# Fitting a nanobody to a Mucilaginibacter response regulator receiver domain

The chemical problem at this site is water. The surface combines short stretches of strand and helix with loops, and many of its residues are polar or charged. A binder has to replace the hydrogen bonds it displaces while finding enough nonpolar surface to make the exchange worthwhile.

The target is a response regulator receiver domain-containing protein from Mucilaginibacter, possibly one domain of it: MDQKNITSNILVIDDGEIDNIIFEKVVKRVMSNSNIDACYDAKSAIDKLMHISNTAPHLFPDYIFLDLTMPVMDGWDFLDEFRRLNIDPLKQSKIYLLSSSISIKDINRSRMNPLVFDFISKPMNRQKAEAIFEVS

The starting binder is a nanobody: QVQLVESGGGLVQAGGSLRLSCAASGSISNILAMGWYRQAPGKQRELVATIFSTGKTKYADSVKGRFTISRDNAKNTVYLQMNSLKPEDTAVYYCRHRVRLRGRLGSYWGQGTQVTVSS

Co-folded model of the target and the binder:
């Protein structure tokens, strides 16, 4: 009885428009009391997070879902920049990696990165969202 | 359900002082931060002050030196001492407790209390 009136902020970072639409629809059905925002590249996501930290900190995400495969600056580059800029010094965000394919190399790399909470295969679906957000 | 309740708002003349408090109606474990936000008509909600579980504080530039955030850990209560108030401080002030609850991250928000500073 203690969790239904909390508000959660969610950011998805994925260059795929369809993947972002699916994500938003699926997650909103599971987490109806959430604010879901999307970025379509890693650079704009970094800029947005820096801006939010300074001007609208109530919007700073509780959850970040980060696609590994993006042009110019991939998901691994995002994580390096996120750490280097000390964007979340209190480690308040849970960062999930998203991938269309499962690679043992990527799984092992994610487990060694202290910023990464878990690795999730695409597409997002109801069962995955329920597990991630512990809805029951 | 936990509810946050703000008190201490009201009408005050410029240069005056107010002290806001925010108390929870129930027990809250795993509080990560407590803070105050404000929203003036037609503007987006902005941070005023936050106090983290580590004790570190952060203030908006517009209130530094005039406002002081503090907390009572035993009661999960957060306070905002507002001195040298200006008409531009007029807003609804909202309390926030950022929490981790059974793995889920999120915030409790208060309903808001009006602060009006007249010249």
């Amino acid at each position: 009885m203690d969790q239904k009136n909390i508000t959660s902020n969610i950011l998805v970072i994925d260059d795929g428009e369809i993947d972002n639409i699916i994500f938003e629809k699926v997650v909103k059905r599971v987490m109806s009391n959430s604010n879901i925002d999307a970025c379509y590249d890693a650079k704009s996501a970094i800029d947005k997070l820096m801006h939010i930290s300074n001007t609208a900190p109530h919007l700073f995400p509780d959850y970040i879902f980060l696609d590994l495969t993006m042009p110019v600056m991939d998901g691994w580059d995002f994580l390096d920049e996120f750490r280097r800029l000390n964007i979340d010094p209190l480690k308040q965000s849970k960062i999930y990696l998203l991938s269309s394919s499962i690679s043992i190399k990527d799984i092992n790399r994610s487990r060694m990165n202290p910023l990464v909470f878990d690795f999730i295969s695409k597409p997002m679906n109801r069962q995955k969202a329920e597990a991630i957000f512990e809805v029951s | 359900q936990v509810q946050l309740v703000e008190s201490g708002g009201g009408l005050v003349q410029a240069g005056g002082s107010l002290r806001l408090s925010c108390a929870a109606s129930g027990s809250i474990s795993n509080i990560l931060a407590m803070g105050w936000y404000r929203q003036a008509p037609g503007k987006q909600r902005e941070l005023v002050a936050t106090i983290f579980s580590t004790g570190k504080t952060k203030y908006a530039d517009s209130v530094k030196g005039r406002f002081t955030i503090s907390r009572d850990n035993a009661k999960n209560t957060v306070y905002l001492q507002m001195n040298s108030l200006k008409p531009e401080d007029t807003a609804v002030y909202y309390c926030r407790h950022r929490v981790r609850l059974r793995g889920r991250l999120g915030s409790y928000w208060g309903q808001g209390t009006q602060v009006t500073v007249s010249s």

All structures and binding effects here come from a prediction model, with no laboratory test behind them. Numbering is sequential along each chain, rather than by an antibody scheme, and replacements are always in the binder. The starting nanobody, which the model cannot place reliably, is the first running best.

## Phe52 to Lys, Arg98 to Ser and Leu105 to Phe

These replacements: a worse predicted binder. One lies in CDR2 and two in CDR3, but neither version docks convincingly, so contacts cannot explain the drop.

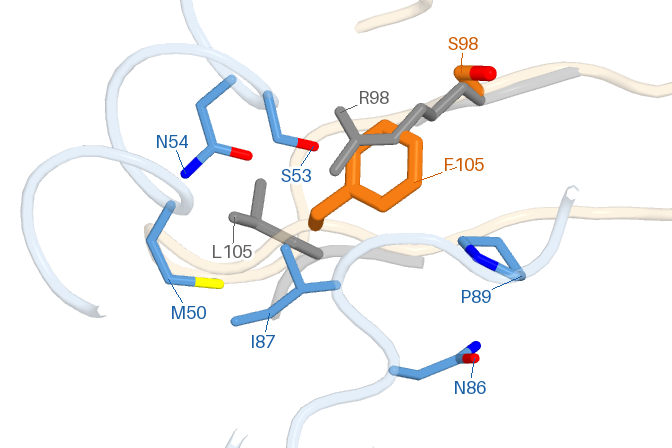
Leu105 to Phe and Arg98 to Ser near target Ser53, Asn54 and Ile87, with old side chains gray, new ones orange and target residues blue. In every panel, a dashed line is a polar contact in that particular model; the text counts only contacts that most of the models share.

## Leu101 to Arg and Ser107 to Glu

Next to the running best, this variant is predicted to bind worse. CDR3 gains two charges, but placement stays too uncertain to say what they meet.

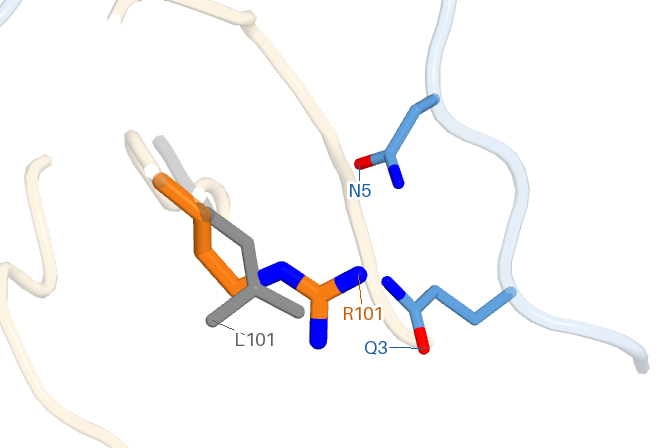
Leu101 to Arg near target Gln3 and Asn5.

## Phe52 to Thr and Leu105 to Thr

The predicted call on this pair: it enhances binding, and becomes the running best. A defined pose emerges. Thr105 hydrogen-bonds through its backbone to target Ser8 and Tyr63, lies against target Asp62 and Tyr63, and hydrogen-bonds to target Lys94. A small hydroxyl plausibly suits this polar patch. Thr52 makes no consistent contact, though it may still contribute.

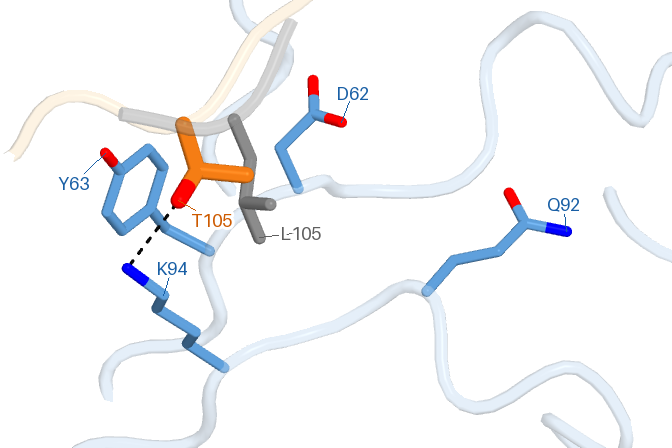
Leu105 to Thr beside target Asp62, Tyr63 and Lys94.

## Arg104 to Tyr, Ser107 to Tyr and Tyr108 to Leu

This trio appears highly detrimental to modelled binding, and the pose dissolves. Arg104 had rested on target Met31 and formed a salt bridge with target Glu134, which tyrosine cannot make. Ser107 had paired backbones with target Thr7, and Tyr108 had covered target Asn5 and Ile6. Any of these could matter.

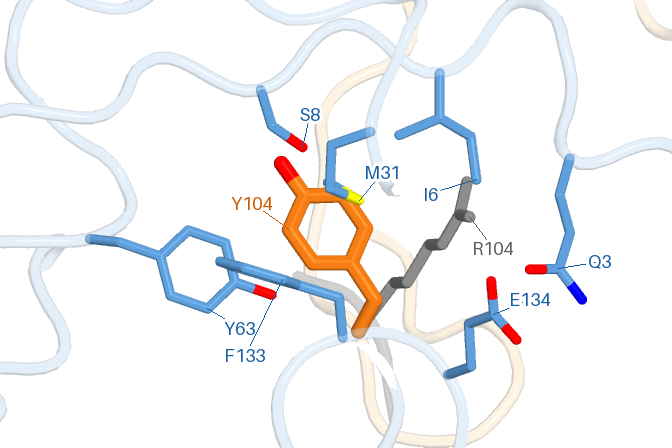
Arg104 to Tyr among target Met31, Phe133 and Glu134.

## Arg96 to Asn and Arg102 to Lys

This pair: a much better predicted binder, and the new running best. Both positions lie at the fringe of the interface, so the gain seems indirect. Binder Arg100 no longer sits against the like charge of target Lys94, Leu32 meets target Gln92, and Lys58 hydrogen-bonds to the backbone of target Ser53. Reduced repulsion is a reasonable inference.

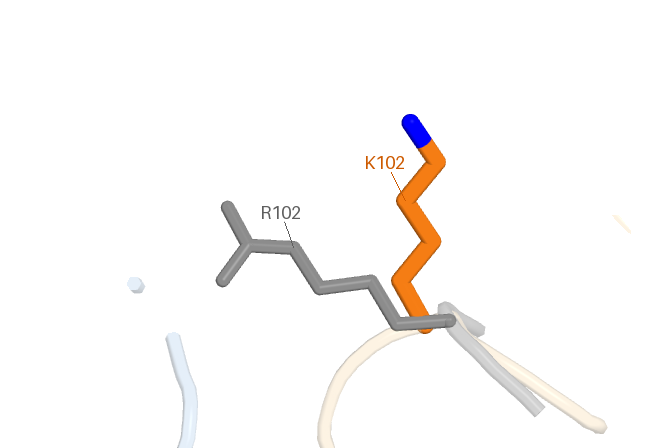
Arg102 to Lys, with no target residue near enough to draw.

## Thr105 to Ile and Ser107 to Arg

Against the running best, this variant is expected to bind far worse, with no dependable pose. Both original residues make backbone hydrogen bonds, to target Ser8 and Tyr63 and to target Thr7 respectively. The new side chains may disturb that alignment.

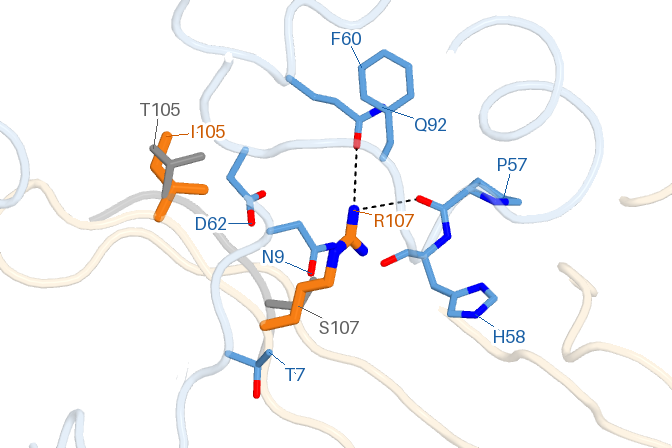
Thr105 to Ile and Ser107 to Arg near target Thr7 and Asp62.

## Leu101 to Ile and Arg104 to Leu

The prediction here: greatly reduced binding. Leu101 had leaned on target Gln3, whereas Ile101 only grazes target Ile6. Leu104 sits against target Gln3, Ile6 and Met31 but loses the backbone hydrogen bond to Gln3. Gly103 gains bonds to target Tyr63 and Lys94, so the contacts explain the size of the drop poorly.

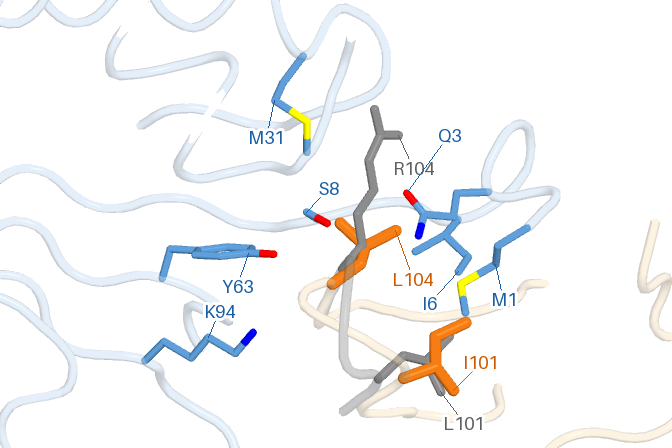
Arg104 to Leu and Leu101 to Ile near target Gln3, Ile6 and Met31.

## Ala33 to Lys, Thr52 to Asn and Arg104 to Lys

These replacements look very damaging to predicted binding, and placement becomes unreliable. Ala33 in CDR1 had brushed target Leu90, and Thr52 now rests on it in the running best. More polar neighbors may suit that leucine badly, though Lys104 could also be responsible.

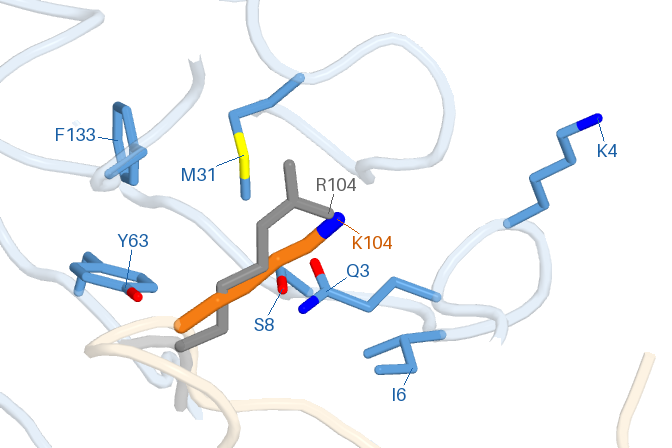
Arg104 to Lys near target Gln3, Ile6 and Met31.

## Gly103 to Asn and Arg104 to Leu

This pair: essentially no change in predicted binding, so the running best stays. Asn103 reaches target Glu134, while Leu104 again covers target Gln3, Ile6 and Met31. Position 104 can apparently manage without a charge. Either Ile101 caused the earlier Leu104 design's drop, or Asn103 compensates here.

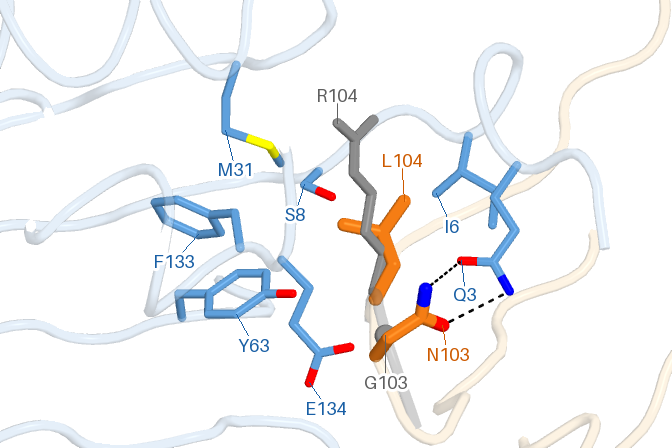
Arg104 to Leu and Gly103 to Asn near target Met31 and Glu134.

## Lys58 to Asn and Ser107 to Asn

Compared with the running best, this variant binds far worse in the model. Lys58 had reached the backbone of target Ser53 and Asn54, while the shorter asparagine hardly meets Asn54. Asn107 leaves target Thr7 for target His58. The pose shifts, costing Val2 and Arg104 their bonds to target Asn5 and Gln3, despite new bonds elsewhere.

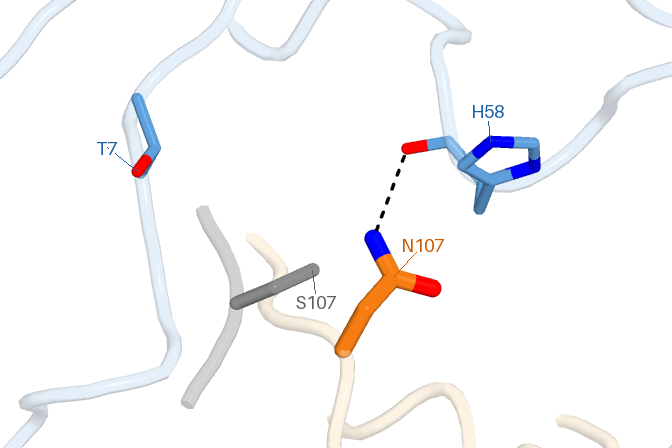
Ser107 to Asn with target Thr7 and His58.

## Arg100 to Gly, Arg104 to Lys and Ser107 to Asn

The computed call: sharply reduced binding, without a settled pose. Glycine removes the side chain that hydrogen-bonded to the backbone of target Lys91, and may loosen CDR3. The other two replacements have already appeared in low-ranking designs, so the cause is unresolved.

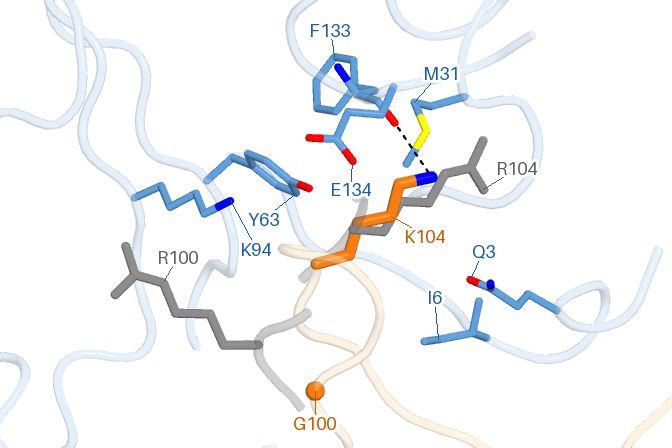
Arg104 to Lys and Arg100 to Gly near target Met31 and Lys94.

## Leu32 to Gln, Arg100 to Pro and Thr105 to Ile

This combination appears strongly detrimental to predicted binding, and no clear pose survives. Leu32 had covered target Gln92. Proline cannot reproduce the reach of Arg100 to target Lys91, and Ile105 removes a hydroxyl near target Asp62.

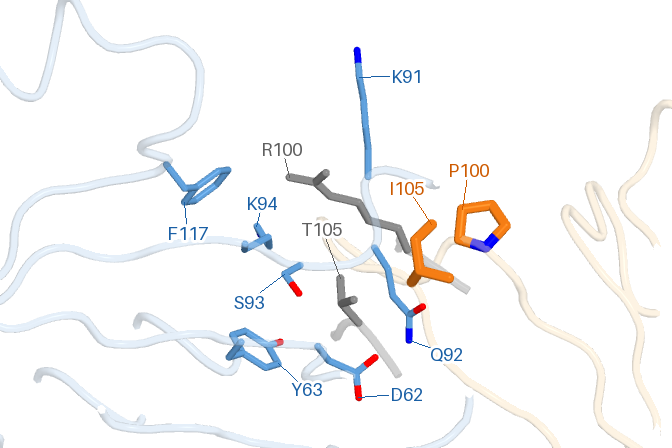
Thr105 to Ile and Arg100 to Pro near target Asp62, Lys91 and Gln92.

## Arg98 to His and Tyr108 to Phe

These two: a much worse predicted binder. His98 hydrogen-bonds to target Asp62 and Gln92, but lacks arginine's salt bridge to Asp62 and its bond to the backbone of target His58. Phe108 covers target Asn5 and Ile6 as tyrosine did, while Arg104 loses target Gln3. The missing charge is the likeliest cause, though it is not isolated.

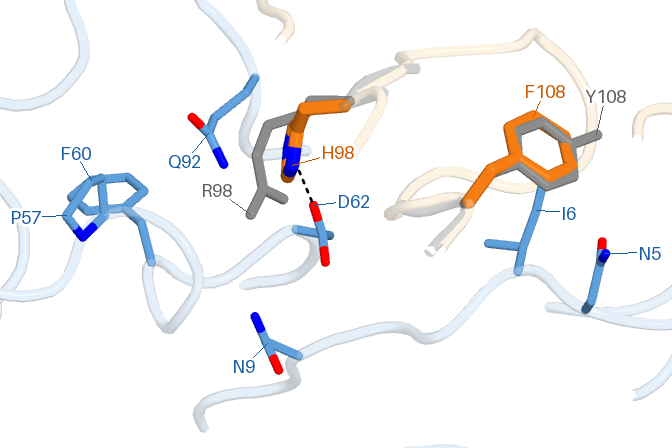
Arg98 to His and Tyr108 to Phe near target Asp62, Gln92 and Ile6.

## Arg104 to Lys, Thr105 to Asp and Ser107 to Gly

Beside the running best, this variant should bind far worse, according to the model, which cannot place it. All three positions had backbone bonds to the target. Asp105 would also bring a negative charge close to target Asp62.

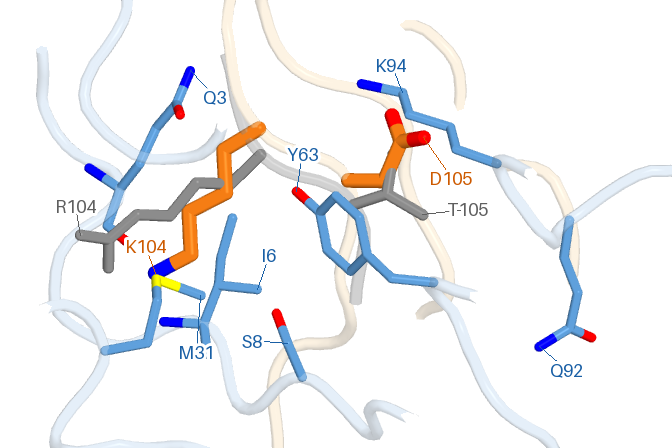
Thr105 to Asp and Arg104 to Lys near target Ser8, Tyr63 and Lys94.

## Lys58 to Asn, Lys102 to Arg and Thr105 to Lys

The predicted call: heavily reduced binding, with docking uncertain. Position 58 loses the side chain that reached target Ser53. Positions 102 and 105 both lie near target Lys94, where the added positive charge of Lys105 may be unwelcome.

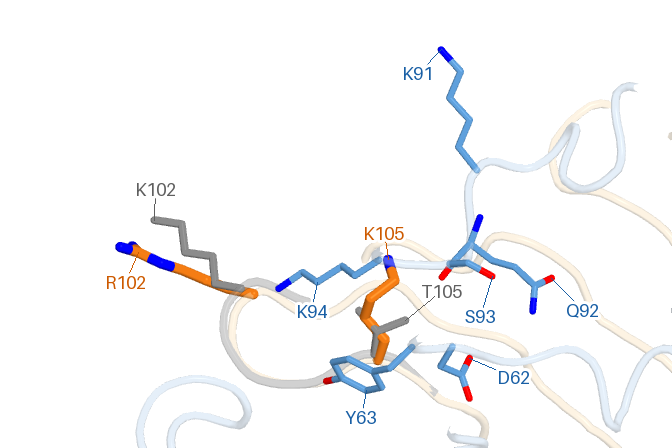
Thr105 to Lys and Lys102 to Arg near target Asp62 and Lys94.

## Lys102 to Tyr, Arg104 to Tyr and Ser107 to Thr

This set seems very harmful to modelled binding, leaving no trustworthy pose. Lys102 had only skimmed target Lys94, so disruption around target Met31 or Thr7, which the other two positions contacted, is the more plausible explanation.

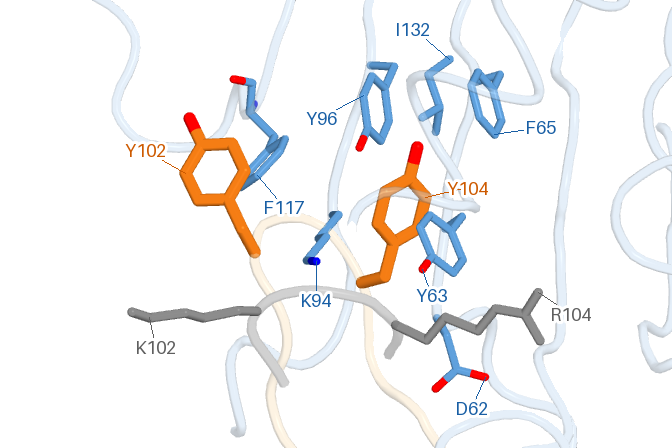
Arg104 to Tyr and Lys102 to Tyr near target Tyr63, Lys94 and Ile132.

## Thr54 to Ser, Gly103 to Tyr and Thr105 to Tyr

This trio: a better predicted binder, and the new running best. Tyr105 keeps the backbone bonds to target Ser8 and Tyr63 and extends its packing to target Lys94, whose long carbon chain can suit a ring. Arg98 gains bonds to target Gln92 and the backbone of target Phe60, although some contacts with target Gln3 and Lys91 go. Tyr103 makes only glancing contacts and Ser54 no consistent ones, so Tyr105 is the probable, unproven contributor.

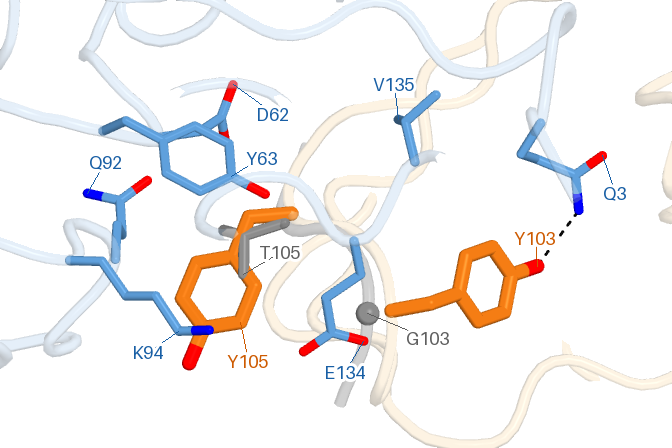
Thr105 to Tyr and Gly103 to Tyr near target Tyr63, Lys94 and Glu134.

## Thr50 to Lys and Tyr105 to Arg

Next to the running best, this variant is predicted to bind worse. Arg105 keeps tyrosine's contacts and adds hydrogen bonds to the backbone of target Lys91, Gln92 and Ser93. Position 50 only brushes target Pro57 either way, but framework Tyr37 loses its bond to target His58. The cost of burying extra charge may outweigh the added bonds.

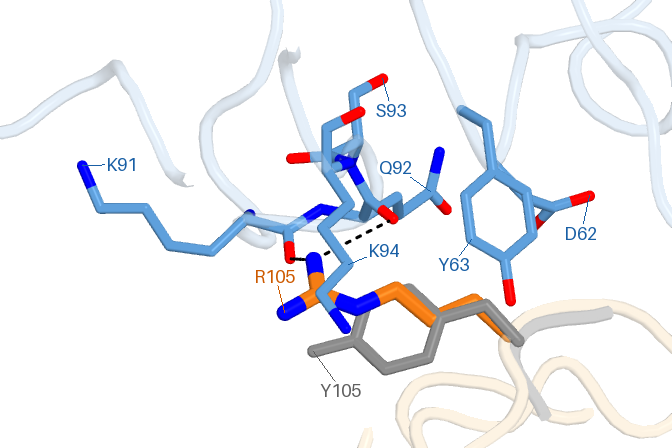
Tyr105 to Arg near target Asp62, Gln92 and Lys94.

## What this target wants

The best design overall carries Thr52, Ser54, Asn96, Lys102, Tyr103 and Tyr105. It has a confidently modelled interface and far better predicted binding than the start: QVQLVESGGGLVQAGGSLRLSCAASGSISNILAMGWYRQAPGKQRELVATITSSGKTKYADSVKGRFTISRDNAKNTVYLQMNSLKPEDTAVYYCNHRVRLKYRYGSYWGQGTQVTVSS

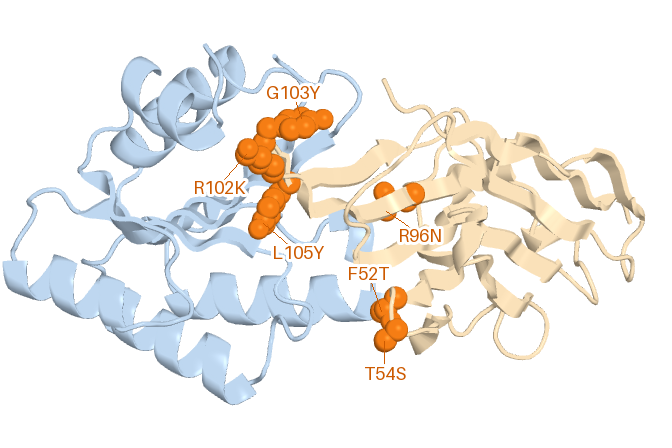
The final complex, with the target pale blue, the binder pale orange and changed side chains as orange spheres.

The predictions favor a CDR3 anchored by backbone hydrogen bonds, from position 105 to target Ser8 and Tyr63 and from Ser107 to target Thr7. The best designs have a neutral, hydroxyl-bearing residue at 105, preferably tyrosine. Arg98 and Arg100 pair with target Asp62 and bond to target Gln92. Position 104 needs to cover target Ile6 and Met31, using arginine or possibly leucine, while Tyr108 covers target Asn5 and Ile6.

Outside CDR3, the favored arrangement has Leu32 on target Gln92, a small Thr52 on target Leu90, and a long Lys58 reaching target Ser53 and Asn54. Framework Tyr37 and Trp109 meet target His58, and Leu47 meets target Pro57.

The predictions argue against replacing Ser107, Arg98, Arg100 or Lys58, against lysine or tyrosine at 104, and against isoleucine or charge at 105. Surplus positive charge near target Lys94 also looks unfavorable. Every design combines replacements, so these are tendencies rather than isolated effects.